The starting design is a 65-residue minibinder that lays two helices across a largely loop-built surface of a bacterial DUF1963 domain-containing protein.

Target: MIKCNLISKISIFSDSNVIGRIGGNIPEFFLDKLDDIQGYKFYLTVQNPDDGHEYITIVIPERYDDMIDNNIYPNCSVKVITHNFSDESNNDAFTIKHINKAAIVGYDKVESEEFDFITKTEEARLIQSEDYYLDALQKDGYQFFMQIDEDYYPDALLDGDYIFGYGALYLYKKISGGNTIAGFWQYS

Starting binder: MTKQEQYKLLVLQYKAIIEAVEDPEERLRLYKKSFLLNKEFWEDIKDLEDEEEIARKREEYLKLL

This is the structural model for those sequences.
């Protein structure tokens, strides 16, 4: 049986198959919910590959000590918020200035072992293999959903530091609740 | 080499050193240290224009790990 992945890519040139955005301003969805993201910066928003009406927005804690000390569920400080499609707002107060805004395009079905910026696959491709990344997630009934890898950024995307230290973010879903969270992120 | 390329090089140089470390707890400690050092490096070079000065800063930071 051939194992298949769904992938999406960052594209600085594409205006077709756009399913999300990295960088730029927060979605309009947040304009009457700013308290929900105080102390955070906007990283990306992307269509859920399993529900075309749902978007997944990821926000990063502004304080770097919160980021580096709290990278593993149940204390992962990266925040995931789901909502319906929402256009980019004019509010730049939460913008990560060193990310040059770009489209996220996809999802494309690819053969096994192919990864890209966002990869939905059955099993996470970990950078660090230590068991302590997974223990609490498994105990609480979360299943791996998809991962986001910083090694697929196009050359011109960043004018500054990497969000996850050239690493990866791993999203998890709770089967019973349908809740999507940041499970952990790993340094590279 | 651009400023961003110098930054990425330091990130990759740290990664190479850290991945050679056998002890998982020491690797995690070094990854956290490198994250902070990378951020400090960027703050030191963001307003610099001289490629040679930026390269010397990268070499200084590489030794701090």
């Amino acid at each position: 049986m051939i194992k298949c992945n769904l992938i999406s890519k960052i594209s600085i040139f594409s205006d077709s198959n756009v399913i999300g955005r990295i960088g730029g301003n927060i979605p309009e969805f947040f304009l009457d919910k700013l308290d929900d993201i105080q102390g955070y910066k906007f990283y990306l928003t992307v269509q859920n590959p399993d529900d075309g009406h749902e978007y997944i927005t990821i926000v990063i804690p502004e304080r770097y000590d919160d980021m580096i000390d709290n990278n593993i569920y149940p204390n992962c400080s990266v925040k995931v918020i789901t909502h319906n499609f929402s256009d980019e707002s004019n509010n730049d107060a939460f913008t990560i200035k060193h990310i040059n805004k770009a489209a996220i395009v996809g999802y494309d079905k690819v053969e096994s072992e192919e990864f890209d910026f966002i990869t939905k696959t059955e099993e996470a491709r970990l950078i660090q293999s230590e068991d302590y990344y997974l223990d609490a997630l498994q105990k609480d009934g979360y299943q791996f959903f998809m991962q986001i890898d910083e090694d697929y950024y196009p050359d011109a995307l960043l004018d500054g530091d990497y969000i996850f230290g050239y690493g990866a973010l791993y999203l998890y879903k709770k089967i019973s609740g349908g809740n999507t969270i940041a499970g952990f992120w790993q340094y590279s | 080499m651009t400023k961003q390329e110098q930054y990425k090089l330091l990130v990759l140089q740290y990664k190479a050193i850290i991945e050679a470390v056998e002890d998982p707890e020491e690797r995690l400690r070094l990854y956290k240290k490198s994250f902070l050092l990378n951020k400090e490096f960027w703050e030191d070079i963001k307003d610099l224009e001289d490629e040679e000065e930026i390269a010397r800063k990268r070499e200084e930071y590489l030794k701090l790990l």

Helix 1 runs along target residues L158, G160, D161, Y162, Y166 and S188. Helix 2 stretches from the target's E130 to D159, passing I68, W185 and Y187. All structures here are modelled, and every effect on binding is a computed judgment of the interface, not a measurement. Substitutions always refer to the binder.

## Variant 1: Y31R

Y31, on helix 2, rests against target Q128, Y187 and S188. With Y31R, predicted affinity is higher than for the starting design, making this the running best. Arginine gives up S188 but adds a salt bridge to E130, the likely source of the gain.

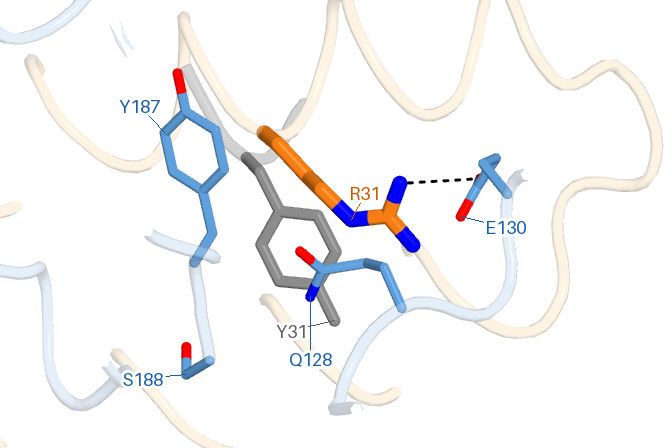
Y31R near target Q128, E130 and Y187, with the old side chain gray, the new one orange and target residues blue. Throughout, dashed lines are the polar contacts of just the one model drawn; the description keeps to bonds found in a majority of the models.

## Variant 2: K15L

K15, on helix 1, touches target S188. With K15L included, the binder is expected to fall far short of the running best. Leucine still reaches S188, but this polar spot may prefer lysine's charged tip.

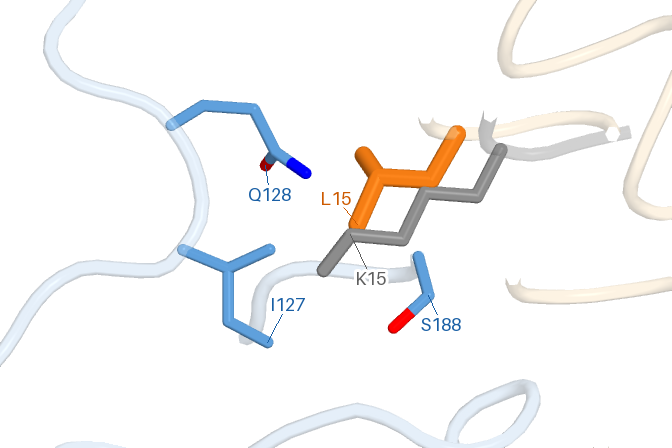
K15L beside target I127, Q128 and S188.

## Variant 3: K32R

K32, on helix 2, contacts target I68 and forms a salt bridge with D69. On its own, K32R appears to disfavor predicted binding. Arginine reaches Y187 and hydrogen-bonds to the I68 and D69 backbone, which apparently does not make up for losing the salt bridge.

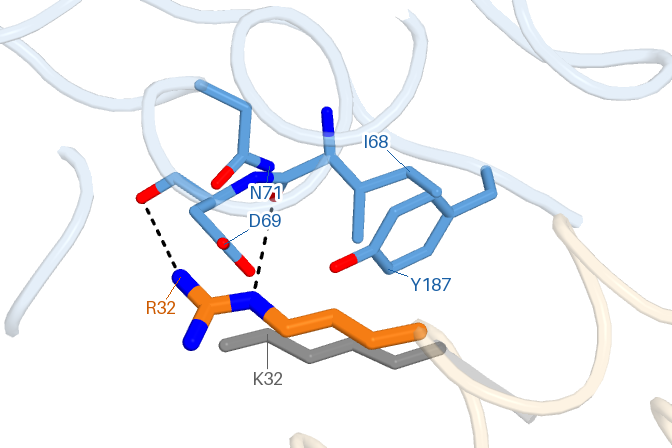
K32R near target I68, D69 and Y187.

## Variant 4: V11A and F35Y

V11 meets target Y166 from helix 1, while F35 on helix 2 nestles among I68, F164, G165, W185 and Y187. Predicted affinity rises, and both substitutions carry forward. Alanine still touches Y166, and tyrosine keeps the ring contacts while hydrogen-bonding to the I163 backbone. That bond plausibly helps, though neither substitution is isolated.

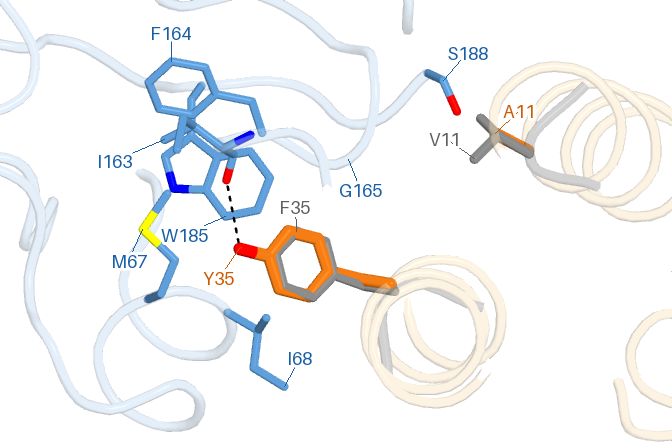
F35Y and V11A, with target I68, I163, F164 and W185.

## Variant 5: L36I

L36, on helix 2, lies against target Y64 and I68. With L36I, modelled binding tracks the running best closely, and leucine stays. Isoleucine keeps both contacts, suggesting that either shape suits this hydrophobic patch.

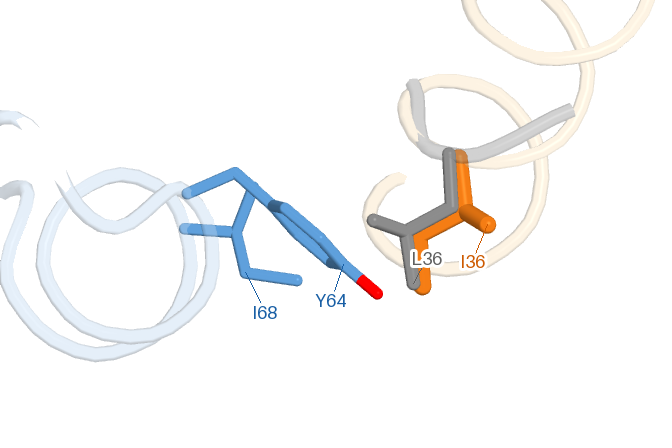
L36I against target Y64 and I68.

## Variant 6: L12K and W42Y

L12 on helix 1 touches target Y166, and W42 on helix 2 covers D159, G160 and D161. Together, the substitutions appear to strongly disfavor predicted binding. Both new residues keep the same partners, and although binder Y7 loses D161, the contacts do not explain so large a drop.

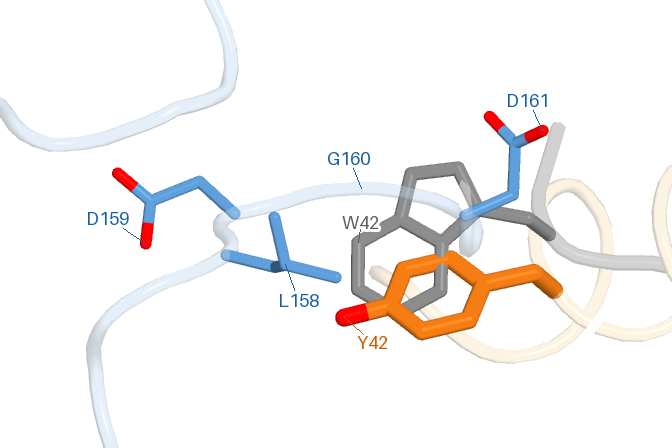
W42Y over target D159, G160 and D161.

## Variant 7: L12R and Y35K

L12 rests on target Y166, and Y35 fills the pocket by I68 and W185. Computed affinity is far lower than for the running best, and the binder cannot be placed with confidence. Putting positive charges at these largely nonpolar sites may be the cause, with either or both responsible.

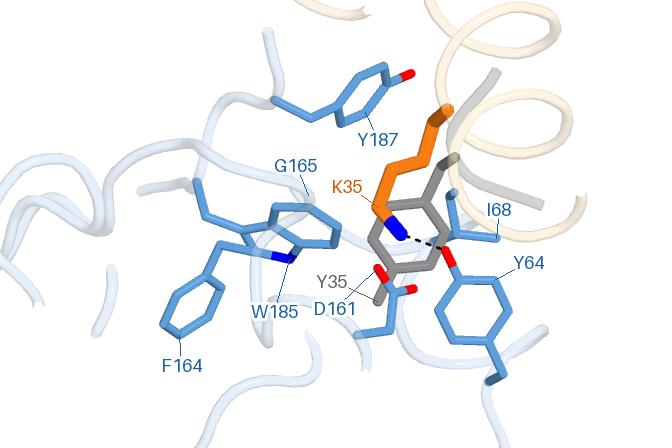
Y35K near target I68, F164, W185 and Y187.

## Variant 8: Y7N and W42N

Y7 on helix 1 contacts target D161 and Y162, while W42 spans D159 to D161. With this pair, the binder is predicted to outbind the running best and takes its place. N7 hydrogen-bonds to the G160 backbone and N42 to that of D161. Binder Q4 also gains backbone bonds to P154 and L157, although binder E5 now approaches the like-charged D155. Smaller polar side chains may let the helices settle against this loop.

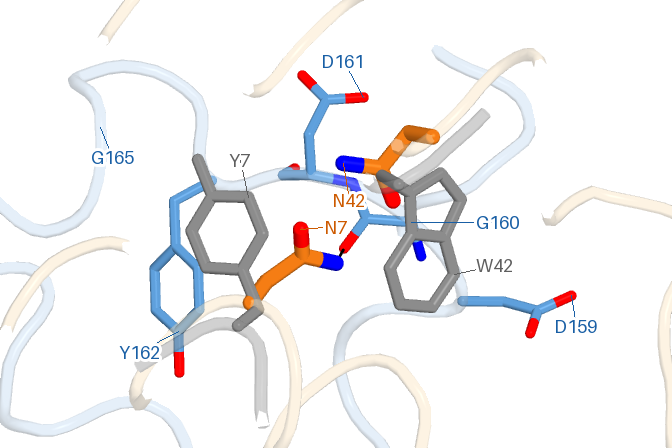
Y7N and W42N along target D159, G160, D161 and Y162.

## Variant 9: R31E and L36I

R31 touches target Q128 and Y187 and pairs with E130, while L36 meets Y64 and I68. The combination appears to weaken predicted binding. E31 retains only Y187, and I36 only I68. Since L36I alone was about neutral earlier, reversing the charge beside E130 is the likelier cause.

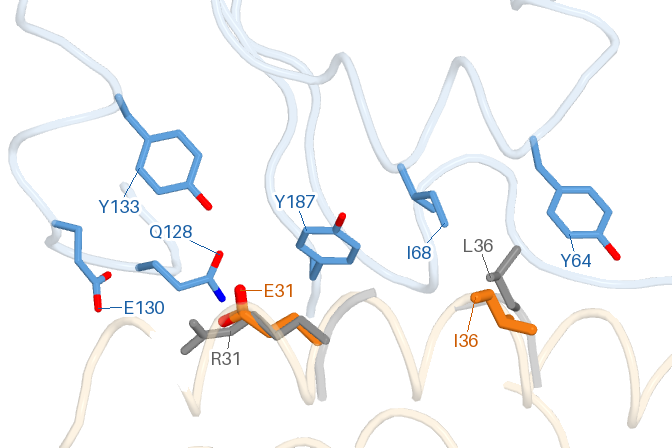
R31E and L36I, with target Y64, I68, E130 and Y187.

## Variant 10: Y35L

Y35 now contacts target Y64, M67, I68, F164, G165, W185 and Y187, and bonds to the I163 backbone. Y35L has far lower predicted affinity than the running best. Leucine reaches only I68, W185 and Y187, so it probably underfills the pocket, and it cannot supply the hydrogen bond.

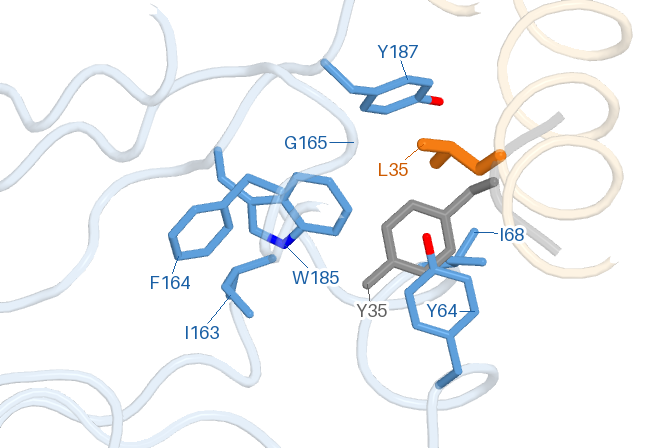
Y35L among target I68, I163, F164, W185 and Y187.

## Variant 11: N7Y and N38R

N7 bonds to the target's G160 backbone and touches Y162, while N38 on helix 2 only grazes D161. With both replaced, the binder is expected to underperform the running best by a wide margin. R38 bonds to the G165 backbone, but Y7 loses G160, and binder Q4 loses its backbone bonds to P154, L157 and L158. Either larger side chain could be disturbing the fit.

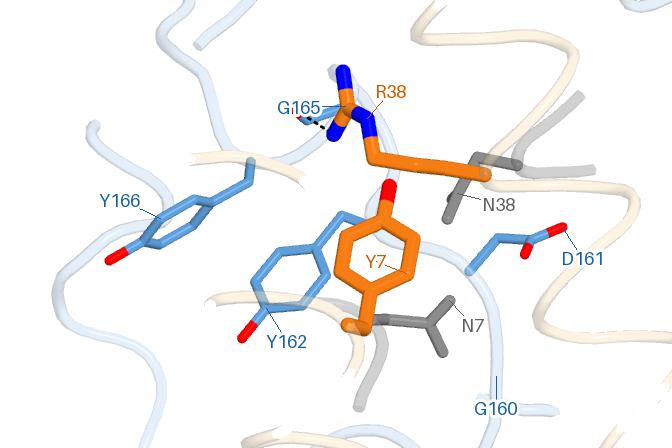
N7Y and N38R near target G160, D161, Y162 and G165.

## Variant 12: Q4R and R31E

Q4, on helix 1, bonds to the backbone of target P154, L157 and L158, and R31 pairs with E130. Jointly, the substitutions appear highly unfavorable to predicted binding. No reliable binding arrangement emerges, perhaps because polar anchors on both helices are disrupted at once.

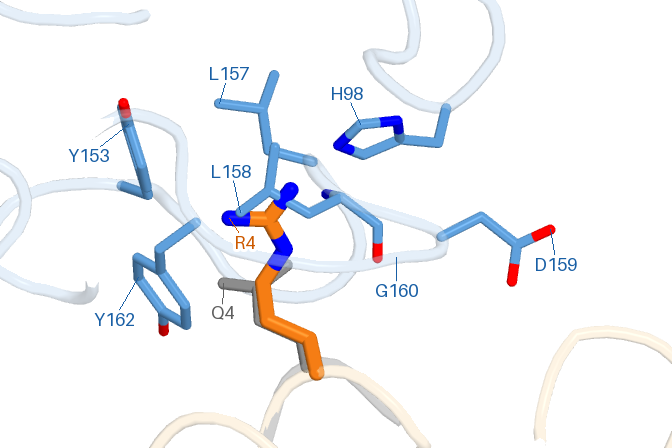
Q4R laid onto the earlier design's pose, near target Y153, L157, L158 and Y162.

## Variant 13: Q4K and L36V

Besides its backbone bonds, Q4 rests on target L158 and Y162, while L36 contacts Y64 and I68. Modelled affinity is far below the running best. K4 gains a salt bridge to D155 but keeps only the P154 backbone bond, and binder N7 loses G160 and Y162. The shorter V36 scarcely reaches I68. Both sites may contribute to the loss.

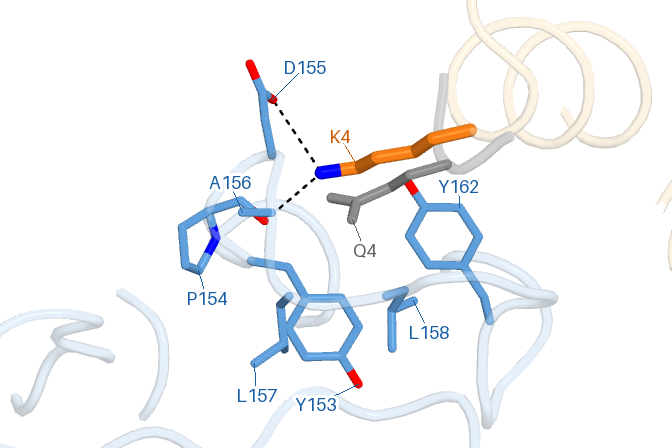
Q4K beside target P154, D155, L157 and L158.

## Variant 14: K15H and Y35F

K15 touches target S188, and Y35's hydroxyl bonds to the I163 backbone. With this pair, the binder is predicted to trail the running best. H15 adds a bond to the S188 backbone, while F35 loses Y64, M67 and the I163 bond. This fits a useful role for the hydroxyl, though histidine may also be costly.

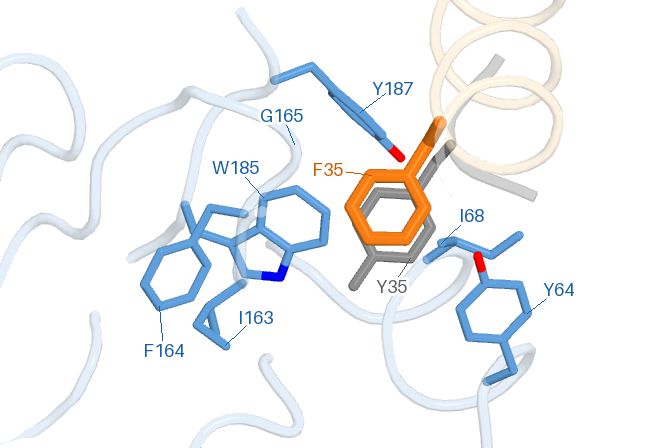
Y35F among target I68, I163, F164 and W185.

## Variant 15: L28T

L28, on helix 2, just brushes target Y132. By itself, L28T appears neutral for predicted binding and is not kept. Threonine hydrogen-bonds to Y132, but a bond at the interface's edge may offer little over one to water.

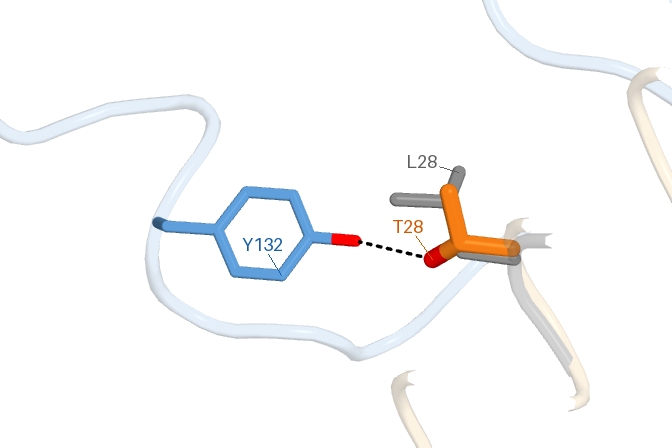
L28T beside target Y132.

## Variant 16: Q4E and N7R

Q4 and N7 together grip the target backbone at P154, L157, L158 and G160. Predicted affinity is lower than for the running best. R7 bonds to the L158 and G160 backbone, while E4 trades glutamine's bonds for one to A156 and sits near D155. Charge repulsion and loss of the amide donor are plausible causes.

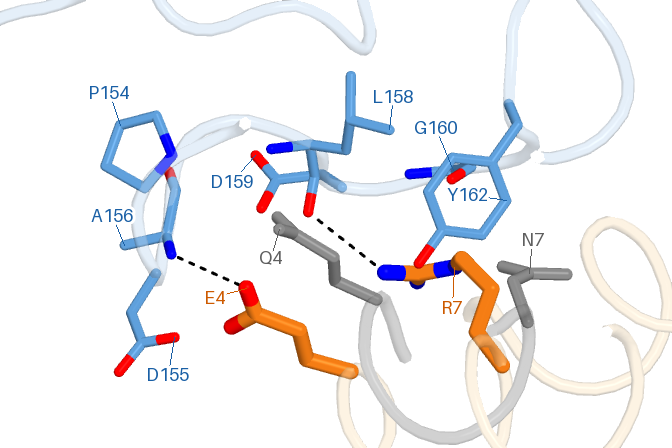
Q4E and N7R near target D155, A156, L158 and G160.

## Variant 17: K8R and R27Y

K8 on helix 1 lies along target Y162 and Y166, and R27 on helix 2 forms a salt bridge with E130. With both changes, the binder is expected to underperform the running best. R8 adds a hydrogen bond to Y162, but Y27 makes only glancing contact with Q128 and E130, and binder R31 also loses its E130 bridge. Leaving that glutamate unpaired may explain the decline.

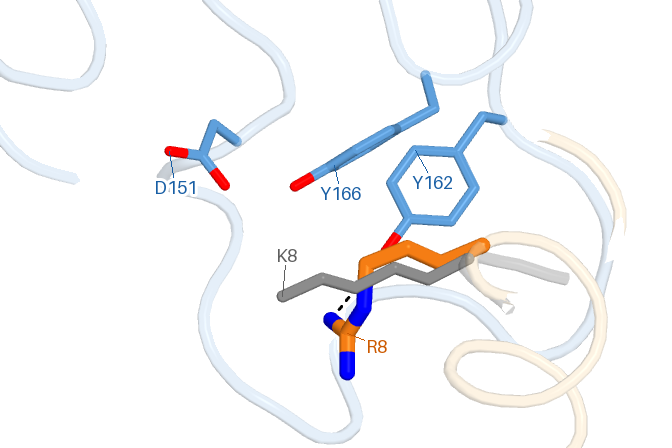
K8R near target D151, Y162 and Y166.

## What the predictions favor

The best design overall is variant 8, carrying Y7N, V11A, Y31R, F35Y and W42N. Its modelled interface is confident, and its predicted binding is far better than the starting design's.

Final binder: MTKQEQNKLLALQYKAIIEAVEDPEERLRLRKKSYLLNKEFNEDIKDLEDEEEIARKREEYLKLL

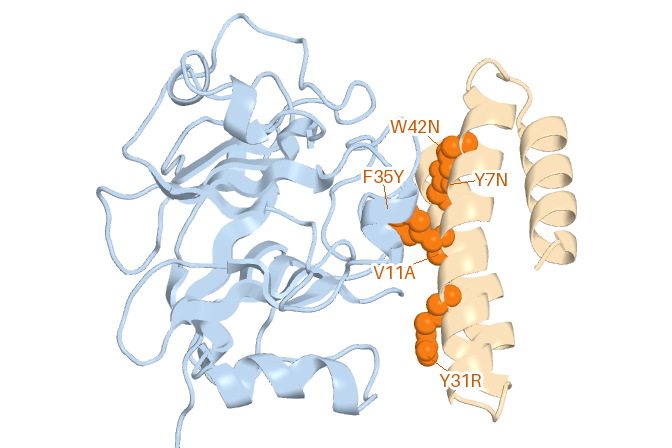
The final complex, with the target pale blue, the binder pale orange and side chains that differ from the start as orange spheres.

The predictions favor tyrosine at binder position 35, filling the pocket around target I68, F164, W185 and Y187 and bonding to the I163 backbone. Beside it, leucine or isoleucine at 36 covers Y64 and I68. Along the target loop from P154 to Y162, they favor neutral amides that bond to backbone: binder Q4, N7 and N42. Positive side chains suit the acidic residues, with binder R27 and R31 facing E130, K32 facing D69 and K39 facing D161. Lysine is also preferred at 15, by target S188.

The single substitutions to avoid are leucine at 15 or 35 and arginine at 32. Paired substitutions also caution, less directly, against charges at 4, 12 or 35, glutamate at 31, tyrosine at 27 and bulky residues at 7.